# Designing a Minibinder Against Hydroxymyristoyl-ACP Dehydratase

The target is hydroxymyristoyl-ACP dehydratase from Thiodictyon.

Target sequence: MSGAGGFVIPGRHPALAGHFPNLPVVPGSLILEQVLAAWDGPFYALAFAKFHAPLSPNEPVQVRFEPPAGGAARADGLVAFRCLRANELICSGLIRVAPAQ

Starting binder sequence, 93 residues: MTIEEKQELVRATIKFLIELQEKVNEYIREHGSKENPEEQYREVAKMILDEVGMDEEDKEKFADFFMALRLQPNHEIVLDYDDGLVLRIIEER

Computed backbone of the complex, before any changes:
């Protein structure tokens, strides 16, 4: 099942301090690092990423890929990803894993 | 570039942006926040980018990318090395 993964950014992460006094928010760079770490396969571009809602530290996030790694590839060489916090979409996008046909 | 080299550049760029956020946080912790904190984040980021020798064109692109990723909502991000480095911020639709 290469289409699922998960992550939690701890509240003590050094990239969190100074984001907002009193209201830390997980930066998109950390979310994207986790998305790419969850992908079990080759890739060579982030075609786009869109952030729909802010993420707080210590909130579990599920990462899903469509198609999953090892599944039937799309003709355009793209794989969609979605990041879900308790079934709410917080981030989505496309990674390029093969040249477009 | 090979696919493996492109993959490593994407990962390295994201890692660099995370480290930049950490260094900006450290600077502000040591020197205190100013009245316009949003502009302060950008100016401190540019100072750090200048210290590592980044040229003006790349410094502005990375600073814009850093600021877009700092707050998350309302931005679409592109990172692609096919035709050179593409860092693009797209307003929410």
């Amino acid at each position: 099942m290469s289409g699922a993964g998960g992550f939690v950014i701890p509240g003590r992460h050094p990239a969190l301090a100074g984001h907002f006094p009193n209201l830390p928010v997980v930066p998109g760079s950390l979310i994207l690092e986790q998305v790419l770490a969850a992908w079990d396969g080759p890739f060579y571009a982030l075609a786009f990423a869109k952030f729909h809602a802010p993420l707080s530290p210590n909130e579990p996030v599920q990462v899903r890929f469509e198609p999953p790694a090892g599944g039937a590839a799309r003709a355009d060489g793209l794989v969609a990803f979605r990041c879900l916090r308790a079934n709410e979409l917080i981030c989505s996008g496309l990674i390029r894993v093969a040249p477009a046909q | 570039m090979t696919i493996e080299e492109k993959q490593e550049l994407v990962r390295a760029t994201i890692k660099f942006l995370i480290e930049l956020q950490e260094k900006v946080n450290e600077y502000i912790r040591e020197h205190g926040s100013k009245e316009n904190p949003e502009e302060q984040y950008r100016e401190v980021a540019k100072m750090i980018l200048d210290e590592v020798g980044m040229d003006e064109e790349d410094k502005e692109k990375f600073a814009d990318f850093f600021m877009a990723l700092r707050l998350q909502p309302n931005h679409e991000i592109v990172l692609d090395y096919d035709d050179g480095l593409v860092l693009r911020i797209i307003e929410e639709r």

Every structure and every binding outcome described here is computed; none has been measured.

## Round 1: I18M and I77A

The start serves as the first working design, and this round changes Ile18 on binder helix 1 and Ile77 on its edge strand. Predicted binding is far weaker, so neither mutation is kept. Ile18 sits against target Ser29, Leu30 and Glu33; Ile77 covers target Ala49 and Phe51 while its backbone hydrogen-bonds to Ala49. The model finds no reliable placement for the variant, so new contacts cannot be read. Alanine's smaller apolar surface may contribute.

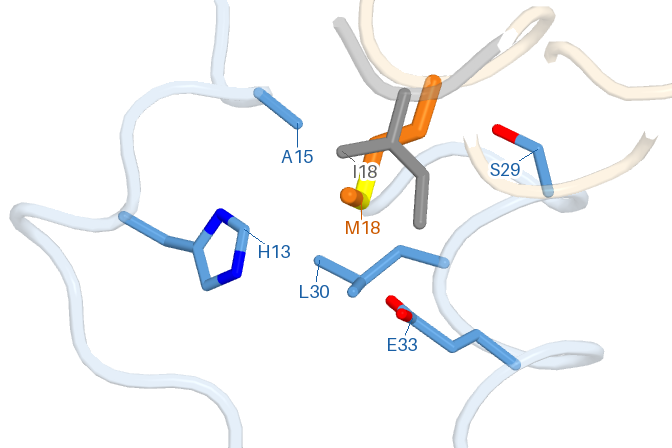
I18M on the binder, with the old side chain gray, the new one orange and target residues His13, Ala15, Ser29, Leu30 and Glu33 blue. In every panel, a dashed line is a polar contact in that particular model; the text goes by what most predictions agree on, which may be fewer bonds.

## Round 2: I18H, E22Y, H75W and L79Y

Two helix 1 positions and two strand positions change together. The variant scores far below the working design, which stays as it was. Ile18 fills the same site as before, Glu22 lies against target Pro14 and Ala15, His75 makes only slight contact with the target strand, and Leu79 pairs with target Leu46 through its backbone. Again no trustworthy pose emerges. Placing polar histidine where isoleucine met Leu30 is one plausible cost.

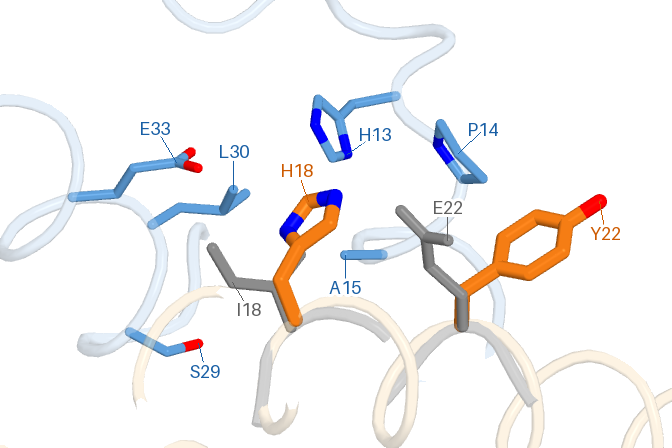
I18H and E22Y, laid onto the earlier design's pose, near target His13, Pro14, Ala15, Ser29, Leu30 and Glu33.

## Round 3: I14H and V78M

Here helix 1 and the strand each take one mutation. This is a much poorer predicted binder, and both changes are dropped. In the working design, Ile14 rests on target Glu33 and Leu36, and Val78 on target Ala47 and Phe48. The variant has no dependable pose to compare. Histidine is more polar than isoleucine, which may suit the Leu36 side of this site badly.

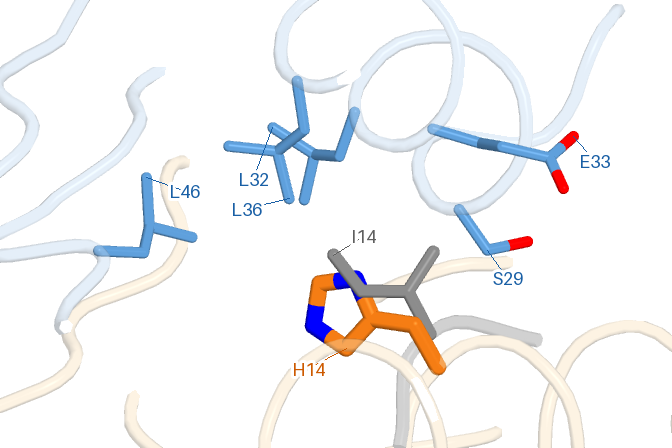
I14H, laid onto the earlier design's pose, near target Ser29, Leu32, Glu33, Leu36 and Leu46.

## Round 4: Q21V and D80F

One mutation falls on helix 1, the other on the strand. Predicted affinity drops sharply, and the working design is unchanged. Val21 keeps the contact with target Ala15 and adds Pro27. Phe80 gives up target Ala45 but gains a backbone hydrogen bond to Leu46. Elsewhere, binder Asn25 loses its bond to the backbone of target Pro14, and Val78 loses Phe48. Phenylalanine's bulk in place of a small, charged aspartate may disturb the strand.

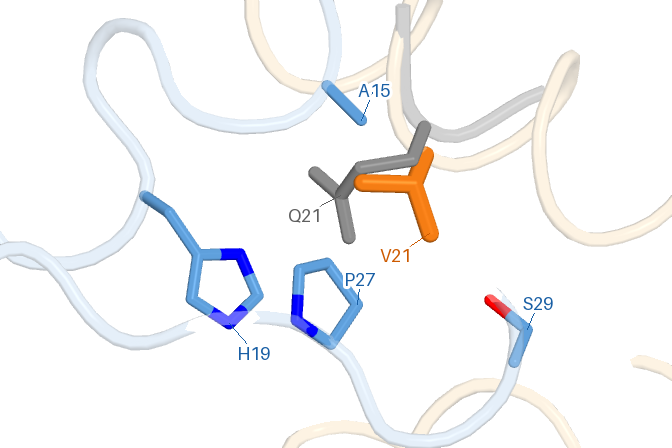
Q21V near target Ala15, His19, Pro27 and Ser29.

## Round 5: Q7T, R70D, Q72N and L79V

Four mutations span helix 1, helix 3, the following loop and the strand. The variant scores about level with the working design, so it does not replace it. Thr7 still hydrogen-bonds to the backbone of target Phe43 and also touches Pro42. Asn72 loses the side-chain bond that Gln72 made to the backbone of target Val26, while Val79 keeps both the pairing and the contact with Leu46. Residue 70 only grazes the target either way. Gains and losses may roughly cancel.

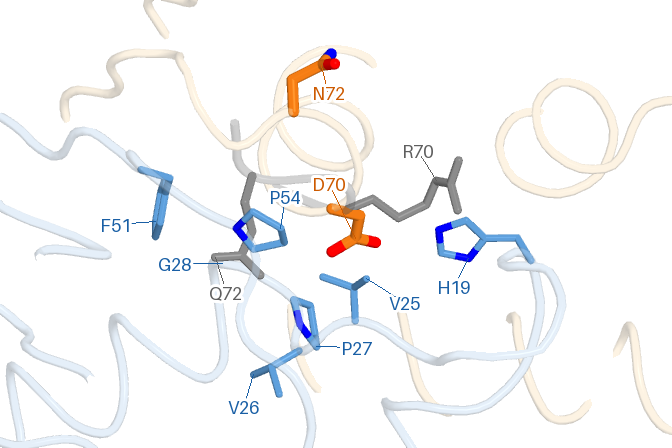
R70D and Q72N near target His19, Val25, Val26, Pro27, Gly28, Phe51 and Pro54.

## Round 6: I18L and L71V

These mutations sit on helices 1 and 3. Predicted binding is much weaker, and neither is carried forward. Leu18 keeps target Leu30 and Glu33 but loses Ser29; residue 71 goes from a faint touch on His19 to none. The salt bridge between binder Glu76 and target Lys50 also disappears. Losing that charge pairing may matter, though it is not at a mutated position.

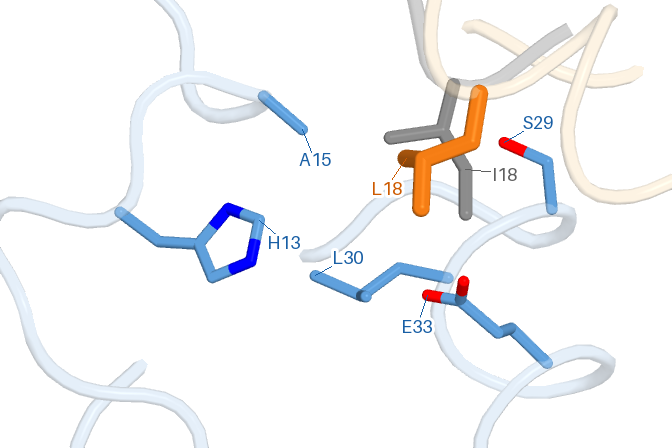
I18L near target His13, Ala15, Ser29, Leu30 and Glu33.

## Round 7: I18L, L69M, R70E and D80V

Leucine returns at position 18, now with changes on helix 3 and the strand. The result is a far poorer predicted binder, and the working design stands. Leu18 this time keeps all three of isoleucine's target contacts. Met69 retains its backbone bond to target Gly28 and adds Leu32. Val80, however, trades its contact with target Ala45 for a slight one with Ala47. The contacts alone do not explain so large a drop.

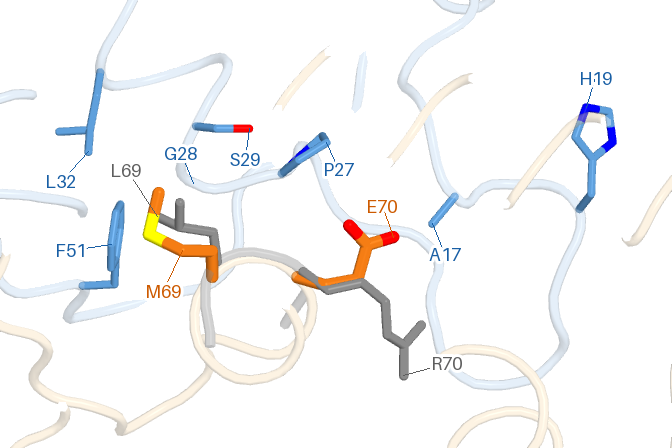
L69M and R70E near target Ala17, His19, Pro27, Gly28, Ser29, Leu32 and Phe51.

## Round 8: V10I, R11I, E22I and N74G

Three helix 1 positions become isoleucine, and Asn74 at the start of the strand becomes glycine. Predicted binding is stronger, and all four mutations enter the working design. Ile10 extends from target Phe43 to Tyr44 and Ala45. Ile11 still meets Phe43, and Ile22 still meets Pro14 and Ala15. Gly74 gains a backbone hydrogen bond to Phe51. More apolar surface facing these largely apolar residues probably helps, but the four effects cannot be separated.

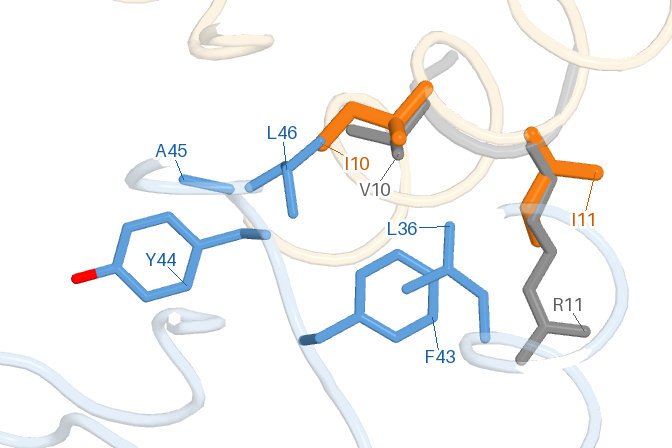
V10I and R11I near target Leu36, Phe43, Tyr44, Ala45 and Leu46.

## Round 9: K6R, N25Q, N36D and E76A

The mutations cover helix 1, a loop and the strand. This variant scores below the working design, and none is kept. Arg6 preserves the contact with target Tyr44, and position 36 touches nothing. Gln25 shifts its side-chain hydrogen bonds from the backbones of target Pro14 and Leu16 to those of Leu16 and Ala17. Ala76 leaves target Lys50 for Phe48. Removing a negative charge beside that lysine is a likely penalty.

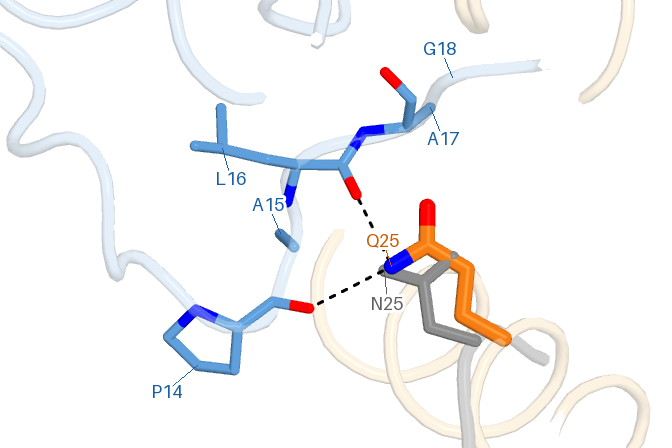
N25Q near target Pro14, Ala15, Leu16, Ala17 and Gly18.

## Round 10: L17K and P73E

One mutation is on helix 1, the other in the loop before the strand. Predicted affinity decreases, and the working design remains. Lys17 actually gains a hydrogen bond to target Ser29, which Leu17 only grazed. Pro73, though, lies across target Phe51, His52, Ala53 and Pro54, whereas Glu73 just brushes Phe51. A charged side chain probably fits this mostly apolar patch less well.

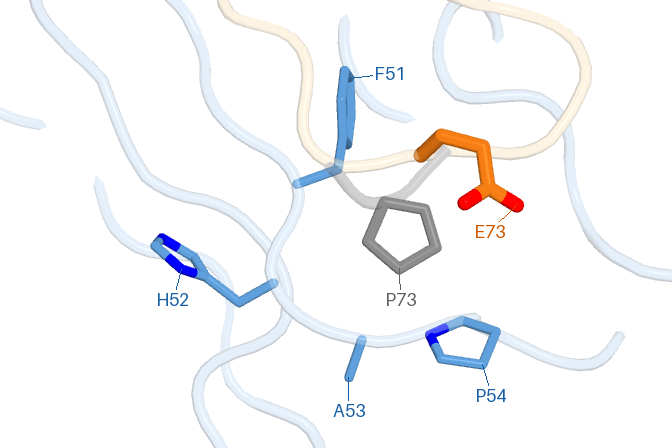
P73E near target Phe51, His52, Ala53 and Pro54.

## Round 11: I18L, N36I, Q72Y and L79N

Position 18 takes leucine once more, alongside two loop mutations and one on the strand. Predicted binding is far weaker, so all four are set aside. Leu18 loses target Ser29. Tyr72 gives up its contacts with Gly28 and Phe51, and the bond to the backbone of Val26, for a contact with Pro54. At position 79, the backbone pairing moves from target Leu46 to Ala47. Polar asparagine may be a poor substitute for leucine there.

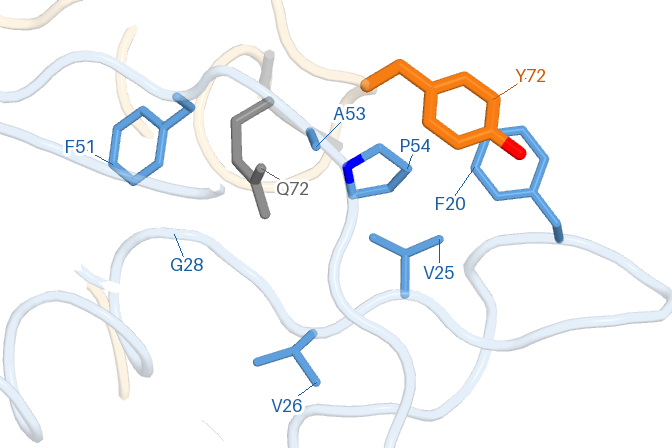
Q72Y near target Phe20, Val25, Val26, Gly28, Phe51, Ala53 and Pro54.

## Round 12: N25L, P37D, L69M and P73A

These mutations fall on all three helices and the loop after helix 3. The variant is a poorer predicted binder, and the working design is retained. Leu25 touches target Ala15 and Leu16 but cannot make asparagine's side-chain hydrogen bonds. Asp37 loses target His19, and Ala73 keeps only a trace of proline's contact surface. Met69 gains Ser29 and Leu32, evidently without compensating. The lost hydrogen bonds are one plausible cause.

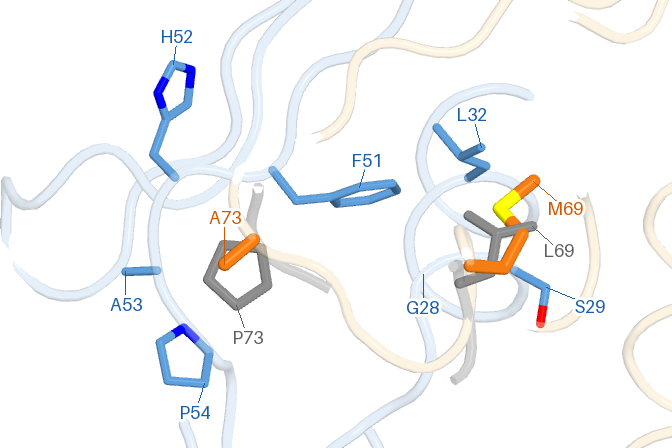
L69M and P73A near target Gly28, Ser29, Leu32, Phe51, His52, Ala53 and Pro54.

## Round 13: Q7K and Y81A

One mutation lies near the start of helix 1, the other just after the strand. Predicted affinity increases, and both become part of the working design. Lys7 still touches target Phe43, while its side-chain hydrogen bond moves from the backbone of Phe43 to that of Gly41. Tyr81 had no steady target contact; Ala81 forms a backbone hydrogen bond with target Tyr44. That added bond may help, but the pair was not tested separately.

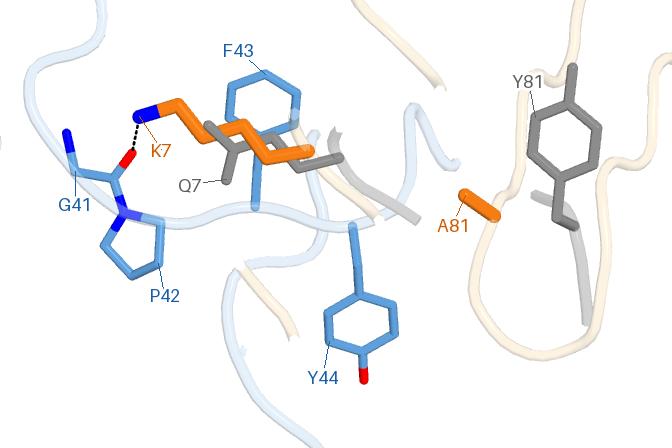
Q7K and Y81A near target Gly41, Pro42, Phe43 and Tyr44.

## Round 14: I11K, E38G, L69I and A81Q

Two recently changed positions, 11 and 81, change again, with two helix mutations beside them. The variant scores far below the working design and is not adopted. Lys11 loses target Phe43, and Gln81 loses the backbone bond to Tyr44. Ile69 reproduces leucine's contacts, and position 38 has none. The salt bridge from binder Lys15 to target Glu33 also goes. A charged lysine probably replaces isoleucine poorly beside Phe43.

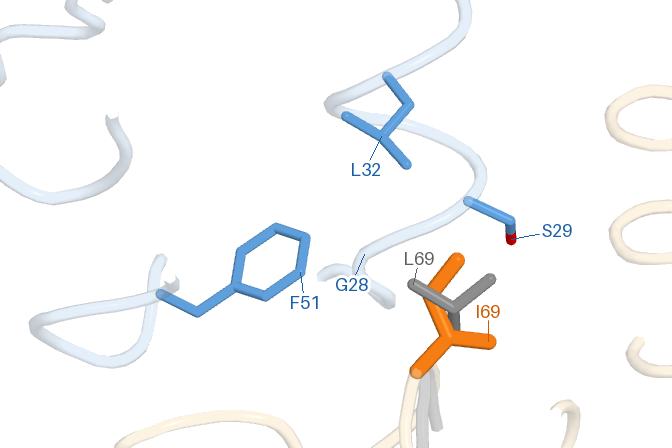
L69I near target Gly28, Ser29, Leu32 and Phe51.

## Round 15: I10V, I22S, N25Q and I77R

Three mutations sit on helix 1 and one on the strand. Predicted binding is much weaker, and none is retained. They replace Ile10 beside target Phe43, Tyr44 and Ala45; Ile22 beside Pro14 and Ala15; the hydrogen-bonding Asn25; and Ile77 beside Leu46 and Ala49. The model gives no reliable pose. Polar serine and charged arginine in apolar settings are likely contributors.

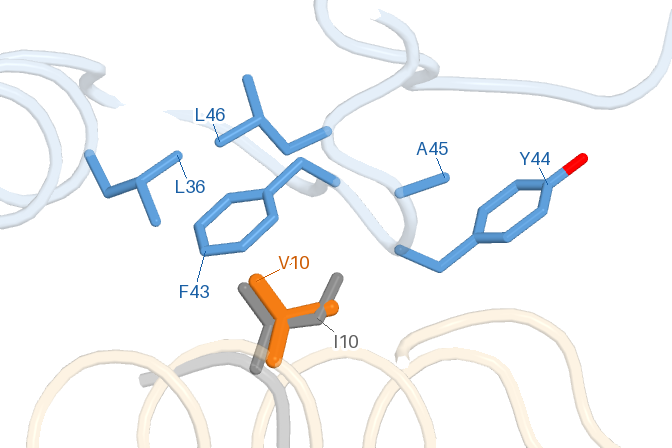
I10V near target Leu36, Phe43, Tyr44, Ala45 and Leu46.

## Round 16: K15L, L69F, L79F and D80Y

Helix 1, helix 3 and the strand all change. This is a far poorer predicted binder, leaving the working design in place. Leu15 cannot form lysine's salt bridge with target Glu33. Phe69 gains Leu32 but loses Phe51, while Phe79 and Tyr80 keep their predecessors' contacts. The backbone bond from binder Ala81 to target Tyr44 is lost as well. The missing charge pair is a reasonable partial explanation.

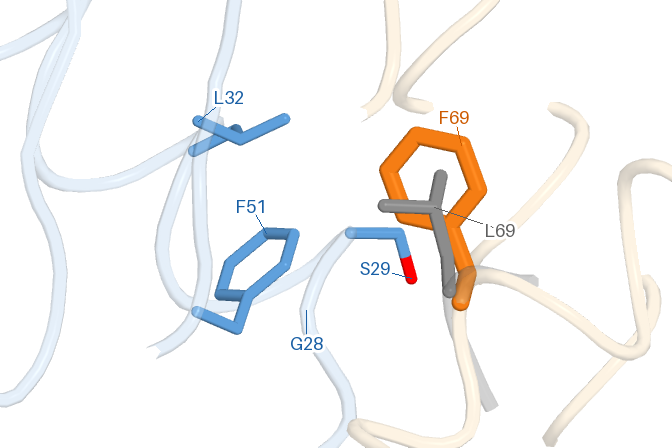
L69F near target Gly28, Ser29, Leu32 and Phe51.

## Round 17: L17P and Q72R

One mutation falls within helix 1, the other in the loop after helix 3. Predicted affinity falls steeply, and both are rejected. Neither original residue does much at the interface: Leu17 grazes target Ser29, and Gln72 grazes Phe51. No dependable pose is found. Proline tends to disrupt a helix, so the damage may come through the binder's own fold.

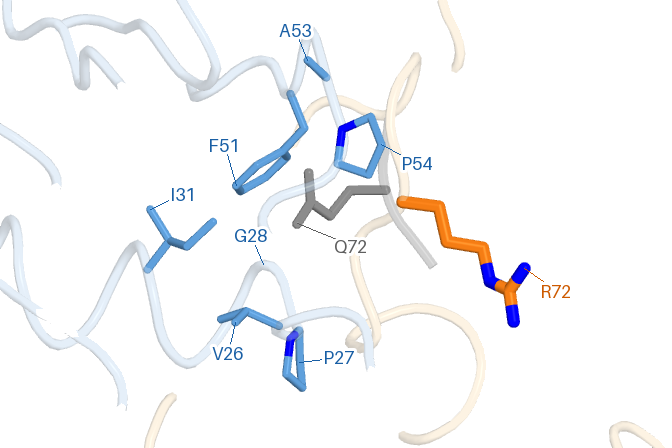
Q72R near target Val26, Pro27, Gly28, Ile31, Phe51, Ala53 and Pro54.

## Round 18: I3L, K7L, P73I and L79F

Two helix 1 mutations join one in the loop and one on the strand. The variant scores far below the working design, which carries on unaltered. Leu3 still meets target Tyr44, Ile73 still meets Ala53 and Pro54, and Phe79 keeps its pairing with Leu46. Leu7 touches Phe43 but loses the hydrogen bond to the backbone of Gly41, which an apolar side chain cannot make. That may be part of the cost.

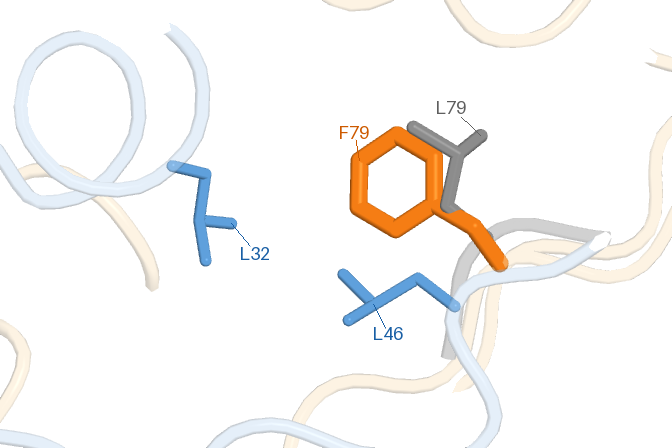
L79F near target Leu32 and Leu46.

## Round 19: S33T, Q72G, I77V and L79I

Two loop positions and two strand positions change. Predicted binding is stronger, and all four mutations are adopted. Thr33 makes no steady contact, and Gly72 only grazes target Phe51, as glutamine did. Val77 keeps its backbone bond to Ala49 but loses side-chain contacts; Ile79 matches leucine's. Binder His75 gains a backbone bond to Phe51, yet that bond also appears in the weaker variants of rounds 14 and 16. The contacts do not clearly explain the gain.

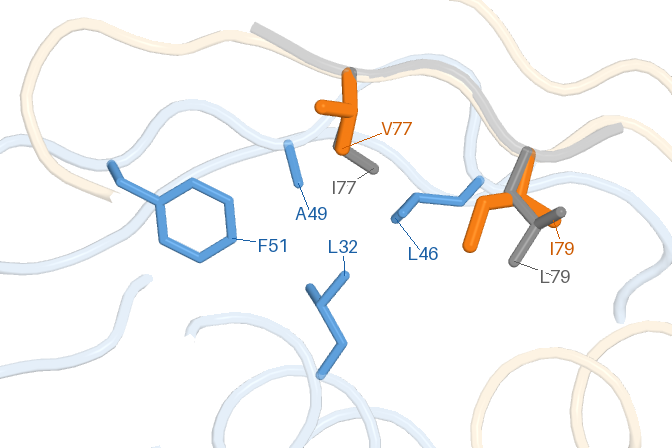
I77V and L79I near target Leu32, Leu46, Ala49 and Phe51.

## The final design

The round 19 variant is the best overall, with far stronger predicted binding than the start.

Final binder sequence: MTIEEKKELIIATIKFLIELQIKVNEYIREHGTKENPEEQYREVAKMILDEVGMDEEDKEKFADFFMALRLGPGHEVVIDADDGLVLRIIEER

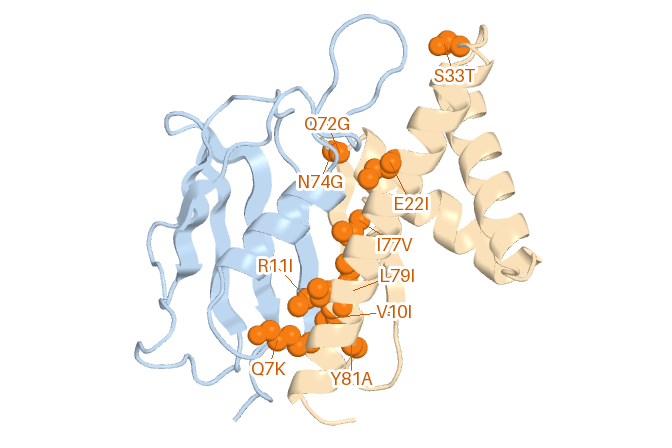
The whole final complex, with the target pale blue, the binder pale orange and side chains that differ from the start shown as orange spheres.

## What this target wants from a binder

The predictions favor a helix with an apolar face and an edge strand that pairs with the target's own strand. Most mutations were tested in groups, so these lessons are tentative.

On helix 1, isoleucine is favored at positions 10 and 11, against target Phe43 and its neighbors, and at 22, against Pro14 and Ala15. Ile14 and Ile18 are best left alone: every variant changing either one scored far lower, even with leucine at 18. Position 7 favors a side chain that can hydrogen-bond to the target backbone, with lysine in the final design. Asn25 plays a similar role, and variants with glutamine or leucine there did worse. Lys15 suits target Glu33, as Glu76 suits Lys50.

Along the strand, backbone pairing matters but is not sufficient. Valine at 77 and isoleucine at 79 belong to the best design; variants with alanine or arginine at 77, or aromatic residues or asparagine at 79, fared much worse. Glycine at 74 and alanine at 81 accompany added backbone bonds. Asp80 is better kept than made apolar or aromatic.

Between helix 3 and the strand, the predictions favor keeping Leu69 and Pro73, and a small residue at 72 rather than tyrosine or arginine. The main things to avoid are charge against the apolar patches, bulky replacements on the strand, and proline within helix 1.